A binder for this HpcH/HpaI aldolase/citrate lyase family protein, from an unclassified Cupriavidus, faced a mixed chemical problem. The site offered strand backbone in need of hydrogen-bond partners, nonpolar side chains to cover, and charged groups that would be costly to bury unpaired.

The target sequence: MDGKWETAVIAMATESAEGVFGLSSYRNAPMRLQALMWGVDDLAADLGAFSAHAGRELTAPFSVARTMCLLAAAQAGIDAIDAVSTTLTDPSHISEEAARAKRDGFTAKAAAHPSHIGAINEAFMPQEEEVRWAREIVSAFSSVGASGVARLGNAMVDRPHLRLAHRILSHVERED

The starting design, a 71-residue minibinder: MRVTVRYDGKEYTGEAEYDPDRDGRASAELTDDDGDDFLFVQVNVAERRVLPVIVPADDSPRAIEFDYRID

Computed backbone of the complex, before any changes:
Amino acid sequence: MDGKWETAVIAMATESAEGVFGLSSYRNAPMRLQALMWGVDDLAADLGAFSAHAGRELTAPFSVARTMCLLAAAQAGIDAIDAVSTTLTDPSHISEEAARAKRDGFTAKAAAHPSHIGAINEAFMPQEEEVRWAREIVSAFSSVGASGVARLGNAMVDRPHLRLAHRILSHVERED
Amino acid sequence: MRVTVRYDGKEYTGEAEYDPDRDGRASAELTDDDGDDFLFVQVNVAERRVLPVIVPADDSPRAIEFDYRID
Repeated sequence: MDGKWETAVIAMATESAEGVFGLSSYRNAPMRLQALMWGVDDLAADLGAFSAHAGRELTAPFSVARTMCLLAAAQAGIDAIDAVSTTLTDPSHISEEAARAKRDGFTAKAAAHPSHIGAINEAFMPQEEEVRWAREIVSAFSSVGASGVARLGNAMVDRPHLRLAHRILSHVERED
Repeated sequence: MRVTVRYDGKEYTGEAEYDPDRDGRASAELTDDDGDDFLFVQVNVAERRVLPVIVPADDSPRAIEFDYRID
């Protein structure tokens, strides 16, 4: 017998200055809201901005909107989706933007073209180094118990590190 | 696992490939019936939730609503 149909929503959260200032309202969103996505083009039109980029960097209004979307998603306990890349012809640019998105805490990135998907998928896969670090953190807390502070090499690690490790490992111990 | 998404009048289907290093999460490339369009999705297996990577439409909708099923 086939699975059950579910309905889900992704909100386009930064389409205007009004949208950016209203981001905190998503904290009370219904359960079917799964993610917030930020974007450039509608916001640029709203601001009268001819460009969201100076070279490879977002200009300040767009960097703020991107960051506020990420924070609003975290406040609401849902995923954040990075905007489509405006560069269609340079695969290394797509890989760098996706890696930056993952580093910042986005869990996905929108694709403007099928050719972007491979680079995006690769960037969002947990890196072996990240997984190893996360397993070491969990092990360090197991060895000392959940006392609040543990040691990893020369560094002291604590509850925020453990929370991050668990997010990296998401569902790793779900056997059965 | 088989994932189906209905969005914007189209149905997309594909198989999610499980990655042991991302336990509880899987990825899938879904294609529509004609094979012309596709979606990429991330599947949270434990919570049975699908997150499509969707390119915004030309008219930039304020919300993207979709139905999904995991078999």

All structures and outcomes here were computed, so every statement about binding is a prediction with no measurement behind it. A script chose the changes, and each mutant was built on and compared with the best design so far, called the template.

In the starting model, binder residues I64, F66 and Y68 paired backbone to backbone with target I10, A8 and E6, joining the two chains strand to strand.

## Mutant 1: positions 52 and 61

The binder changed from P to D at position 52, a strand site resting on target I10, and P to Y at loop position 61, which grazed target M12 and E15. The pair was predicted to be harmful. D52 lay against target I81, Y61 made little contact, and binder V53 left target A110 and A111. A carboxylate probably suited these nonpolar surroundings poorly.

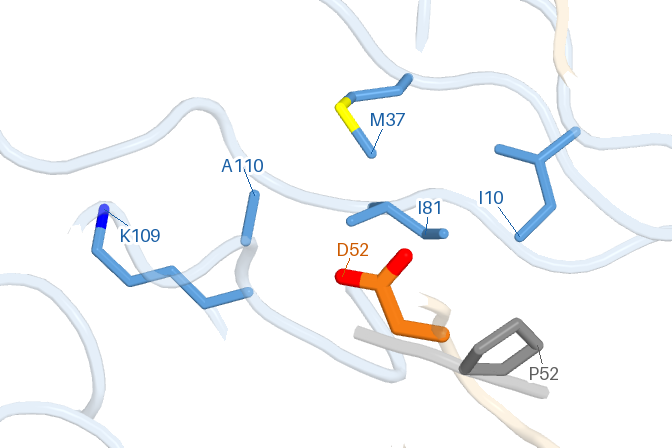
P to D at position 52 near target I10, M37 and I81, with the old side chain gray, the new one orange and target residues blue. The close-ups each come from a single predicted structure, whose polar contacts are dashed; the text goes by what most predictions agree on, which may be fewer bonds.

## Mutant 2: positions 44 and 51

Next came N to R at position 44, which had no steady contact, and L to K at position 51, a strand residue packed against target I10 and I81. The prediction marked this mutant as harmful. K51 formed a salt bridge with target D79, which R44 only brushed, and the binder shifted. The ion pair may have been poor payment for uncovering the isoleucines.

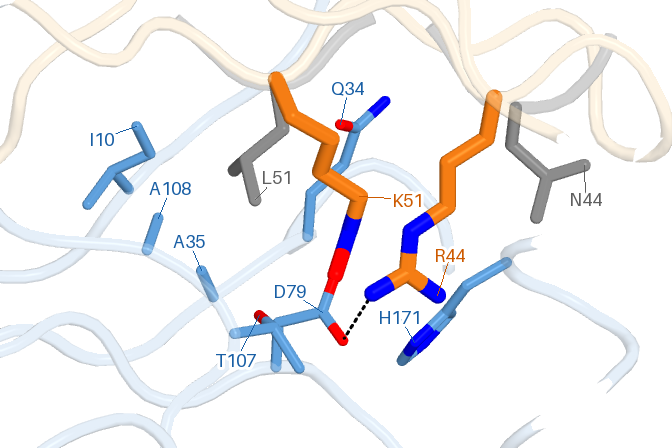
L to K at position 51 and N to R at position 44, with target I10, Q34 and D79.

## Mutant 3: positions 6, 22 and 60

This mutant combined R to M at position 6, R to V at position 22 and S to R at position 60. R6 had lain on target W5, while in the loops R22 met target M125 and S60 skimmed target E15. Together they were predicted to be harmful. M6 kept W5, but neither V22 nor R60 found a steady partner. Valine was perhaps too short to reach M125.

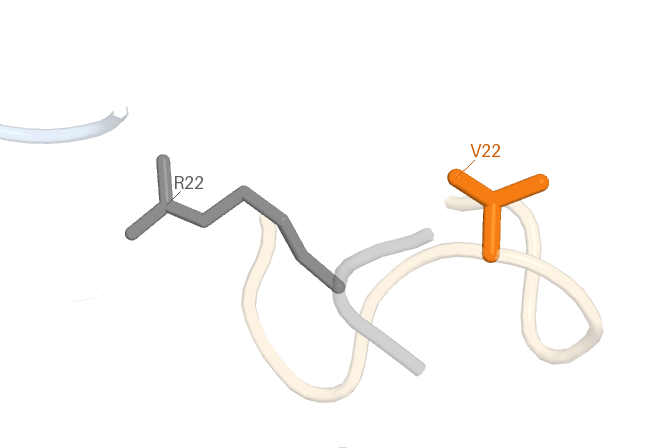
R to V at position 22, with the old binder laid onto the new pose and no target residue close enough to draw.

## Mutant 4: positions 25 and 68

R to M at position 25, then without a steady contact, accompanied Y to H at position 68. Besides pairing strands, Y68 packed on target E6 and A8 and hydrogen-bonded to target Q34. The predicted effect was harmful, and the model could not place the binder reliably. Histidine's smaller, more polar ring may have weakened the packing, though M25 could also have contributed.

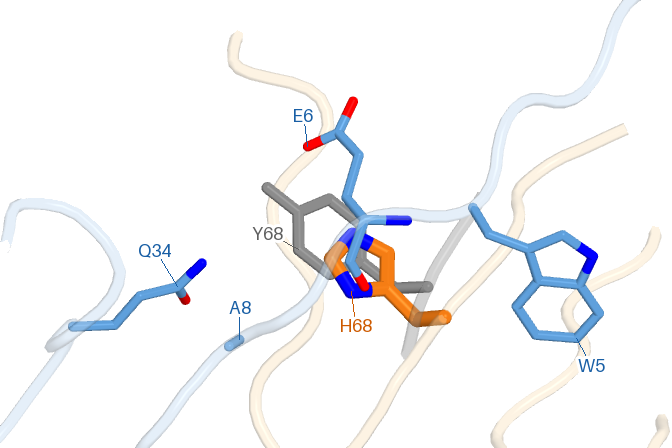
Y to H at position 68, with target W5, E6, A8 and Q34.

## Mutant 5: positions 54 and 62

The changes were I to G at position 54, a strand residue barely reaching target M37 and A110, and R to G at loop position 62, which made a backbone bond to target M12 and a salt bridge to target E15. They were predicted to be helpful, and both entered the template. G62 kept the M12 bond and reached E15 through its backbone, while binder F40 gained target A111, A112 and H113. Shedding bulk possibly let the binder sit closer.

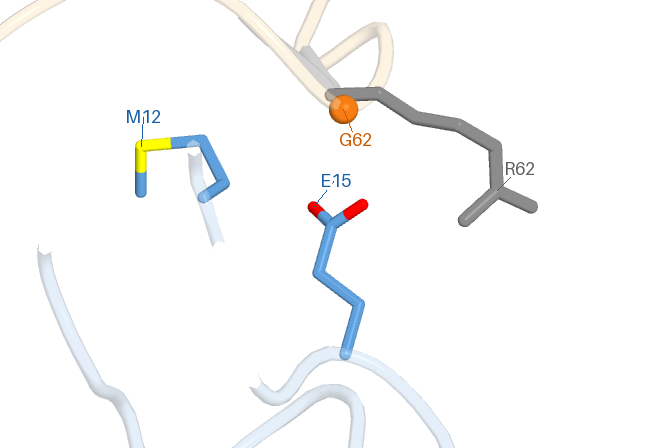
R to G at position 62, with target M12 and E15.

## Mutant 6: positions 22 and 49

R to L at position 22, against target M125, came with R to L at position 49, whose arginine reached from a strand to bond with target Q34 and D79. This combination was predicted to be harmful. L22 still covered M125, but L49 merely leaned on Q34, and binder L51 lost target I10. Leucine's inability to form a salt bridge with D79 was a plausible cause.

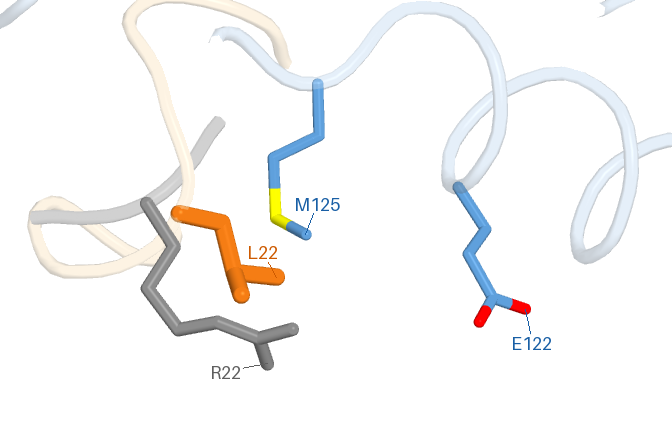
R to L at position 22, with target E122 and M125.

## Mutant 7: positions 50 and 66

Here V to T at position 50, in slight contact with target Q34, joined F to G at position 66, whose ring covered target A8, V9 and I10. The mutant was predicted to be very harmful, with no dependable binding arrangement. Glycine removed the ring and favors strands poorly, so it probably undermined the pairing, although T50 was not tested alone.

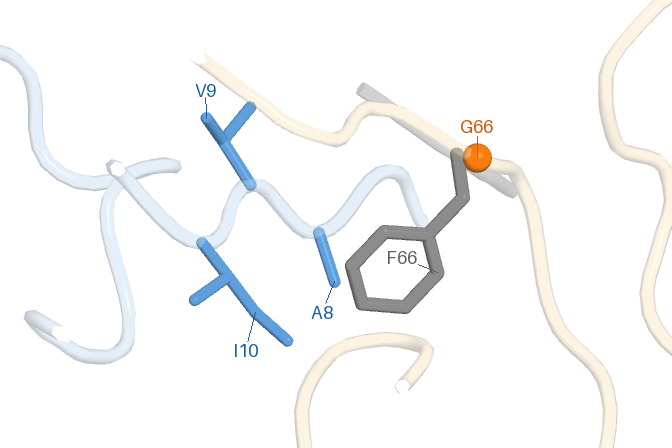
F to G at position 66, with target A8, V9 and I10.

## Mutant 8: positions 50, 53 and 71

The binder took V to L at position 50, V to W at position 53 and D to T at position 71. V53 had packed on target I81 and bonded to the backbone of target A111. V50 grazed target Q34, and D71 the target's N-terminus. A strongly harmful effect was predicted. L50 and T71 stayed marginal, while W53 moved to target A108 and I117, losing the backbone bond. Binder F40 lost target A111 through H113, suggesting that the indole crowded this patch.

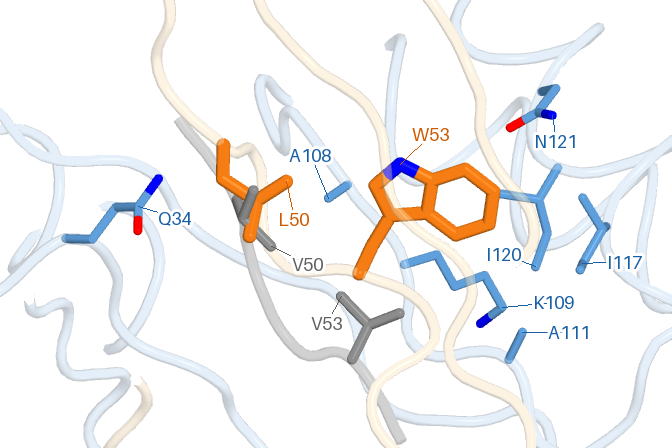
V to W at position 53 and V to L at position 50, with target Q34, A108, A111 and I117.

## Mutant 9: positions 6 and 69

R to G at position 6 and R to H at position 69 replaced strand residues lying on target W5, with R69 also touching target G3. The pair was predicted to be harmless, and the template stayed. G6 hardly reached W5, but H69 still packed there. Neither arginine seemed essential.

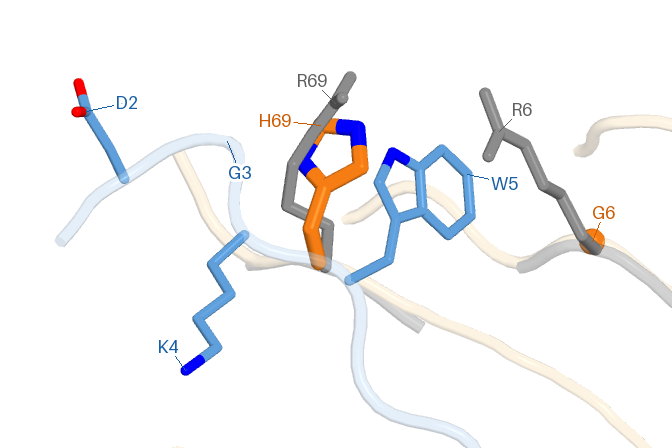
R to H at position 69 and R to G at position 6, with target G3, K4 and W5.

## Mutant 10: positions 49, 65 and 69

R to S at position 49 was combined with E to A at position 65 and R to L at position 69. R49 had bonded to target Q34 and D79, E65 had covered target V9 and paired with target R32, and R69 had met target G3 and W5. The set was predicted to be harmful. L69 packed along target G3 to W5, but S49 and A65 made only faint contact. The lost salt bridges were the likely cost.

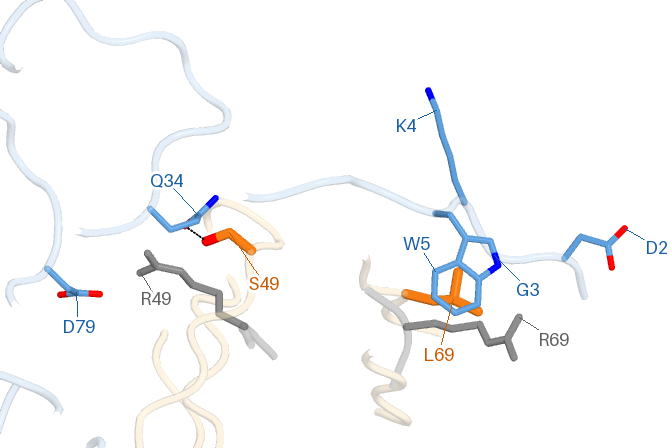
R to L at position 69 and R to S at position 49, with target W5, Q34 and D79.

## Mutant 11: positions 66, 68 and 70

The pairing strand received F to Y at position 66, over target A8 to I10, and Y to F at position 68, beside target E6, A8 and Q34. I to L at position 70 replaced a residue skimming target G3. These came out as harmless in the prediction and were not kept. Both rings preserved their packing and backbone bonds, while L70 had no steady partner. F68 could not bond to Q34, so that hydroxyl appeared dispensable.

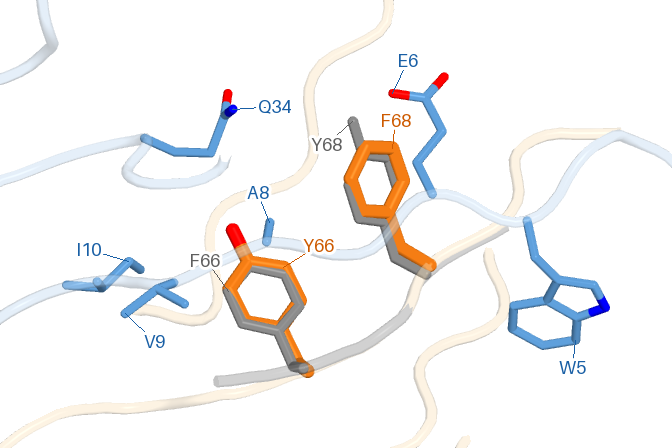
F to Y at position 66 and Y to F at position 68, with target E6, A8, I10 and Q34.

## Mutant 12: positions 66 and 68

Y to F at position 68, beside target E6, A8 and Q34, returned with F to R at position 66, over target A8 to I10. The predicted result was severely harmful. R66 retained its backbone bond but lost the packing, and the binder shifted. Since F68 had just been tolerated, the arginine was the likely cause, bringing charge to a nonpolar patch.

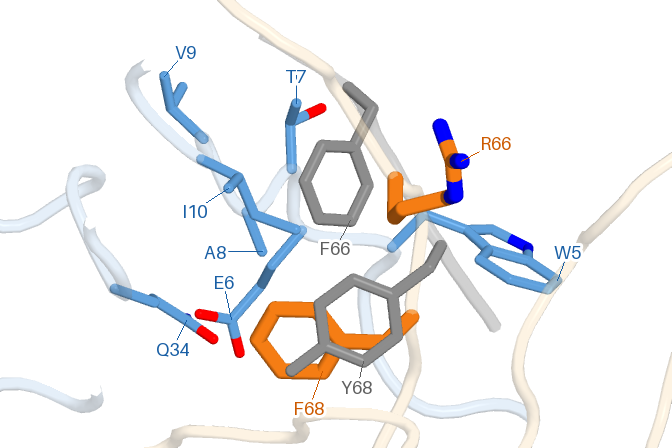
Y to F at position 68 and F to R at position 66, with target E6, A8, V9 and I10.

## Mutant 13: positions 42 and 70

Q to Y at position 42, a strand site against target A108, came with I to N at position 70, which brushed target G3. This mutant was predicted to be very harmful. N70 remained peripheral, Y42 found no steady contact, and binder F40 lost target A111 and A112. The rigid ring may have fitted badly where glutamine could bend.

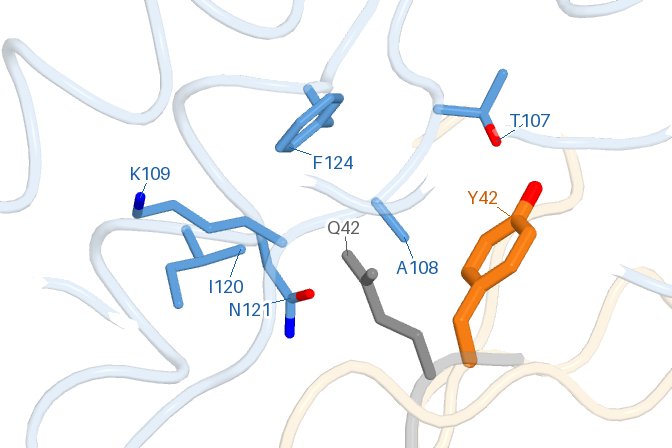
Q to Y at position 42, with target T107, A108 and F124.

## Mutant 14: positions 27 and 52

The changes were S to I at position 27, a strand residue hydrogen-bonded to target N121, and P to I at position 52, on target I10. The prediction rated them helpful, and both were carried forward. I27 kept a backbone bond to N121 and covered target I117 and I120, while I52 made only light contacts. Burying more of that helix probably helped, though isoleucine may also have suited the strand at 52 better than proline.

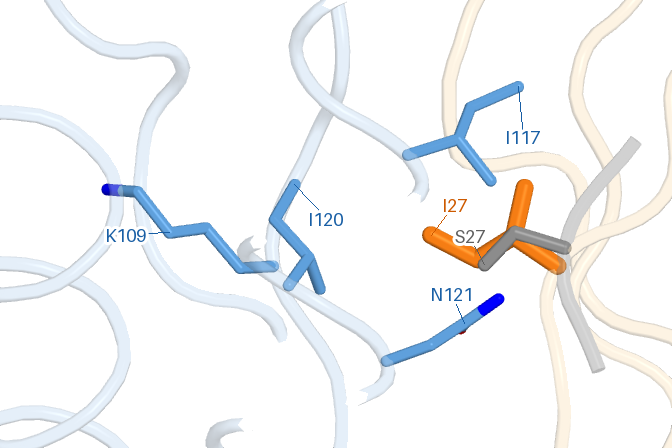
S to I at position 27, with target I117, I120 and N121.

## Mutant 15: positions 11, 42 and 63

This mutant carried E to L at position 11, Q to R at position 42 and A to L at position 63. E11 had grazed target W5, and A63 target V9 to M12. Q42 packed on target A108 and bonded to the backbone of target T107. The trio was predicted to be harmful. L11 stayed marginal and L63 gained packing on target V9 and A11. R42 kept the T107 bond but, like tyrosine before it, lost A108, perhaps because it was too large.

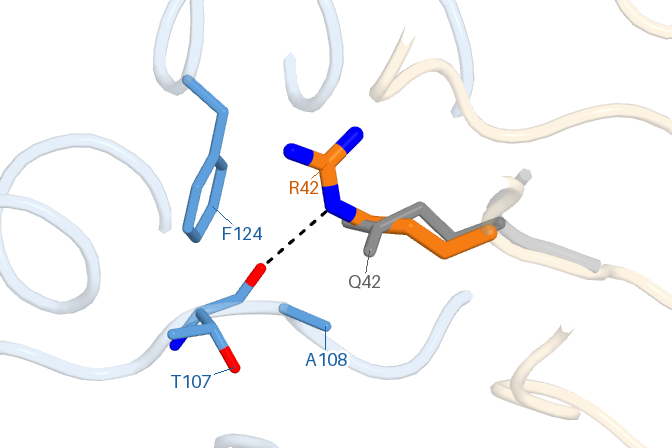
Q to R at position 42, with target T107, A108 and F124.

## Mutant 16: positions 40 and 55

F to V at position 40 replaced a ring spanning target A111 to P114 and I117, while V to P at loop position 55 replaced a residue without steady contact. The predicted effect was harmless, leaving the template unchanged. V40 held only A111 and I117, and P55 brushed target A111 and A112. Binder E29 picked up P114, which may have offset the smaller side chain.

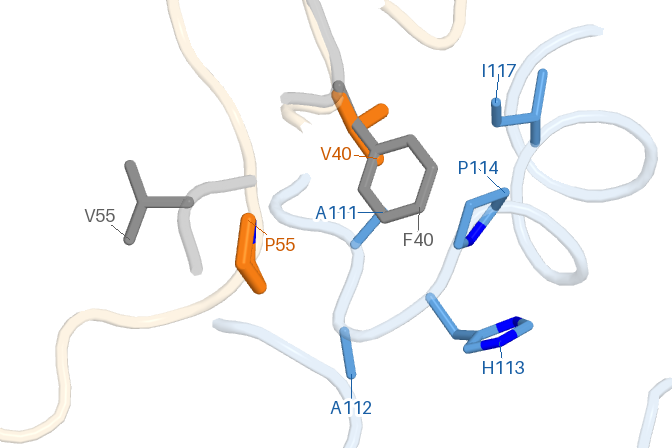
F to V at position 40 and V to P at position 55, with target A111, A112, P114 and I117.

## Mutant 17: positions 23, 24 and 55

In the loops, D to S at position 23 and G to T at position 24 joined V to P at position 55. D23 had packed on target P126 and H171, G24 barely met H171, and V55 had no steady partner. The set was predicted to be helpful and became the template. S23 loosened its contacts, but T24 bonded to the backbones of target S170 and H171 and packed on H171 and V172. P55 settled on target A112. Threonine, able both to bond and to pack, plausibly contributed, though it was not isolated.

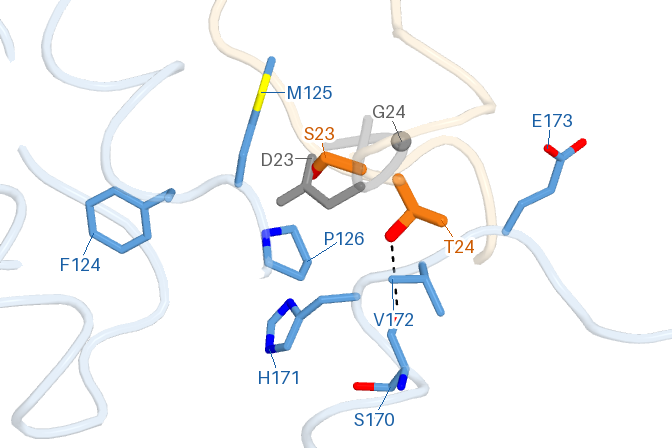
G to T at position 24 and D to S at position 23, with target P126, S170, H171 and V172.

## Mutant 18: positions 60 and 63

S to P at loop position 60 replaced a residue hydrogen-bonded to target E15, and A to K at position 63 one that skimmed target V9 to M12. They were predicted to be harmless and were not adopted. P60 lost the bond, while K63 packed on V9. These small effects may have cancelled.

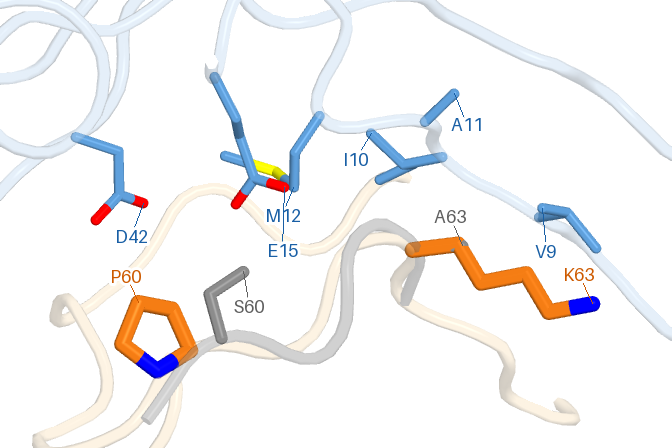
A to K at position 63 and S to P at position 60, with target V9, M12 and E15.

## The resulting design

Mutant 17 was the best overall, predicted to be far better than the start, with a confidently modelled interface. It carried S23, T24, I27, I52, G54, P55 and G62.

Its sequence: MRVTVRYDGKEYTGEAEYDPDRSTRAIAELTDDDGDDFLFVQVNVAERRVLIVGPPADDSPGAIEFDYRID

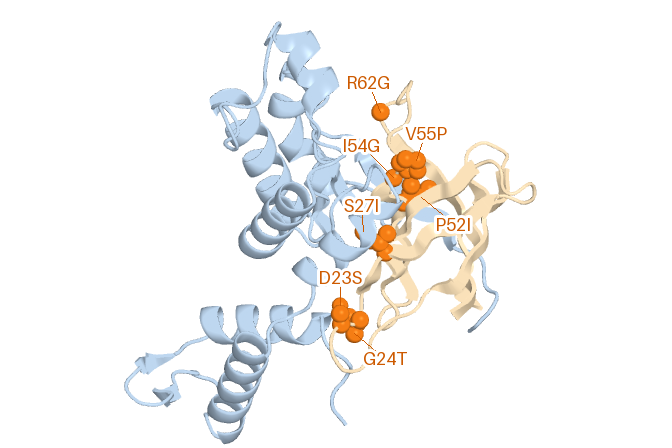
The whole final complex, with the target pale blue, the binder pale orange and side chains that differ from the start as orange spheres.

## What this target wanted

The predictions favored a binder strand paired with target E6, A8 and I10, carrying F or Y at positions 66 and 68. They also favored nonpolar L51 over target I10, compact V53 by target A111, I27 on the target's I117 and I120, and T24 against target H171. Binder position 40 tolerated either F or V, and glycines at 54 and 62 did well together. Among polar residues, the favored designs kept R49 near target D79 and Q42 near target T107.

The predictions argued against charge at binder positions 51, 52 and 66, glycine at 66, histidine at 68, and extra bulk at 42 or 53. Designs replacing R22 or V50 also fared poorly. Because every mutant combined changes, these preferences remained inferences.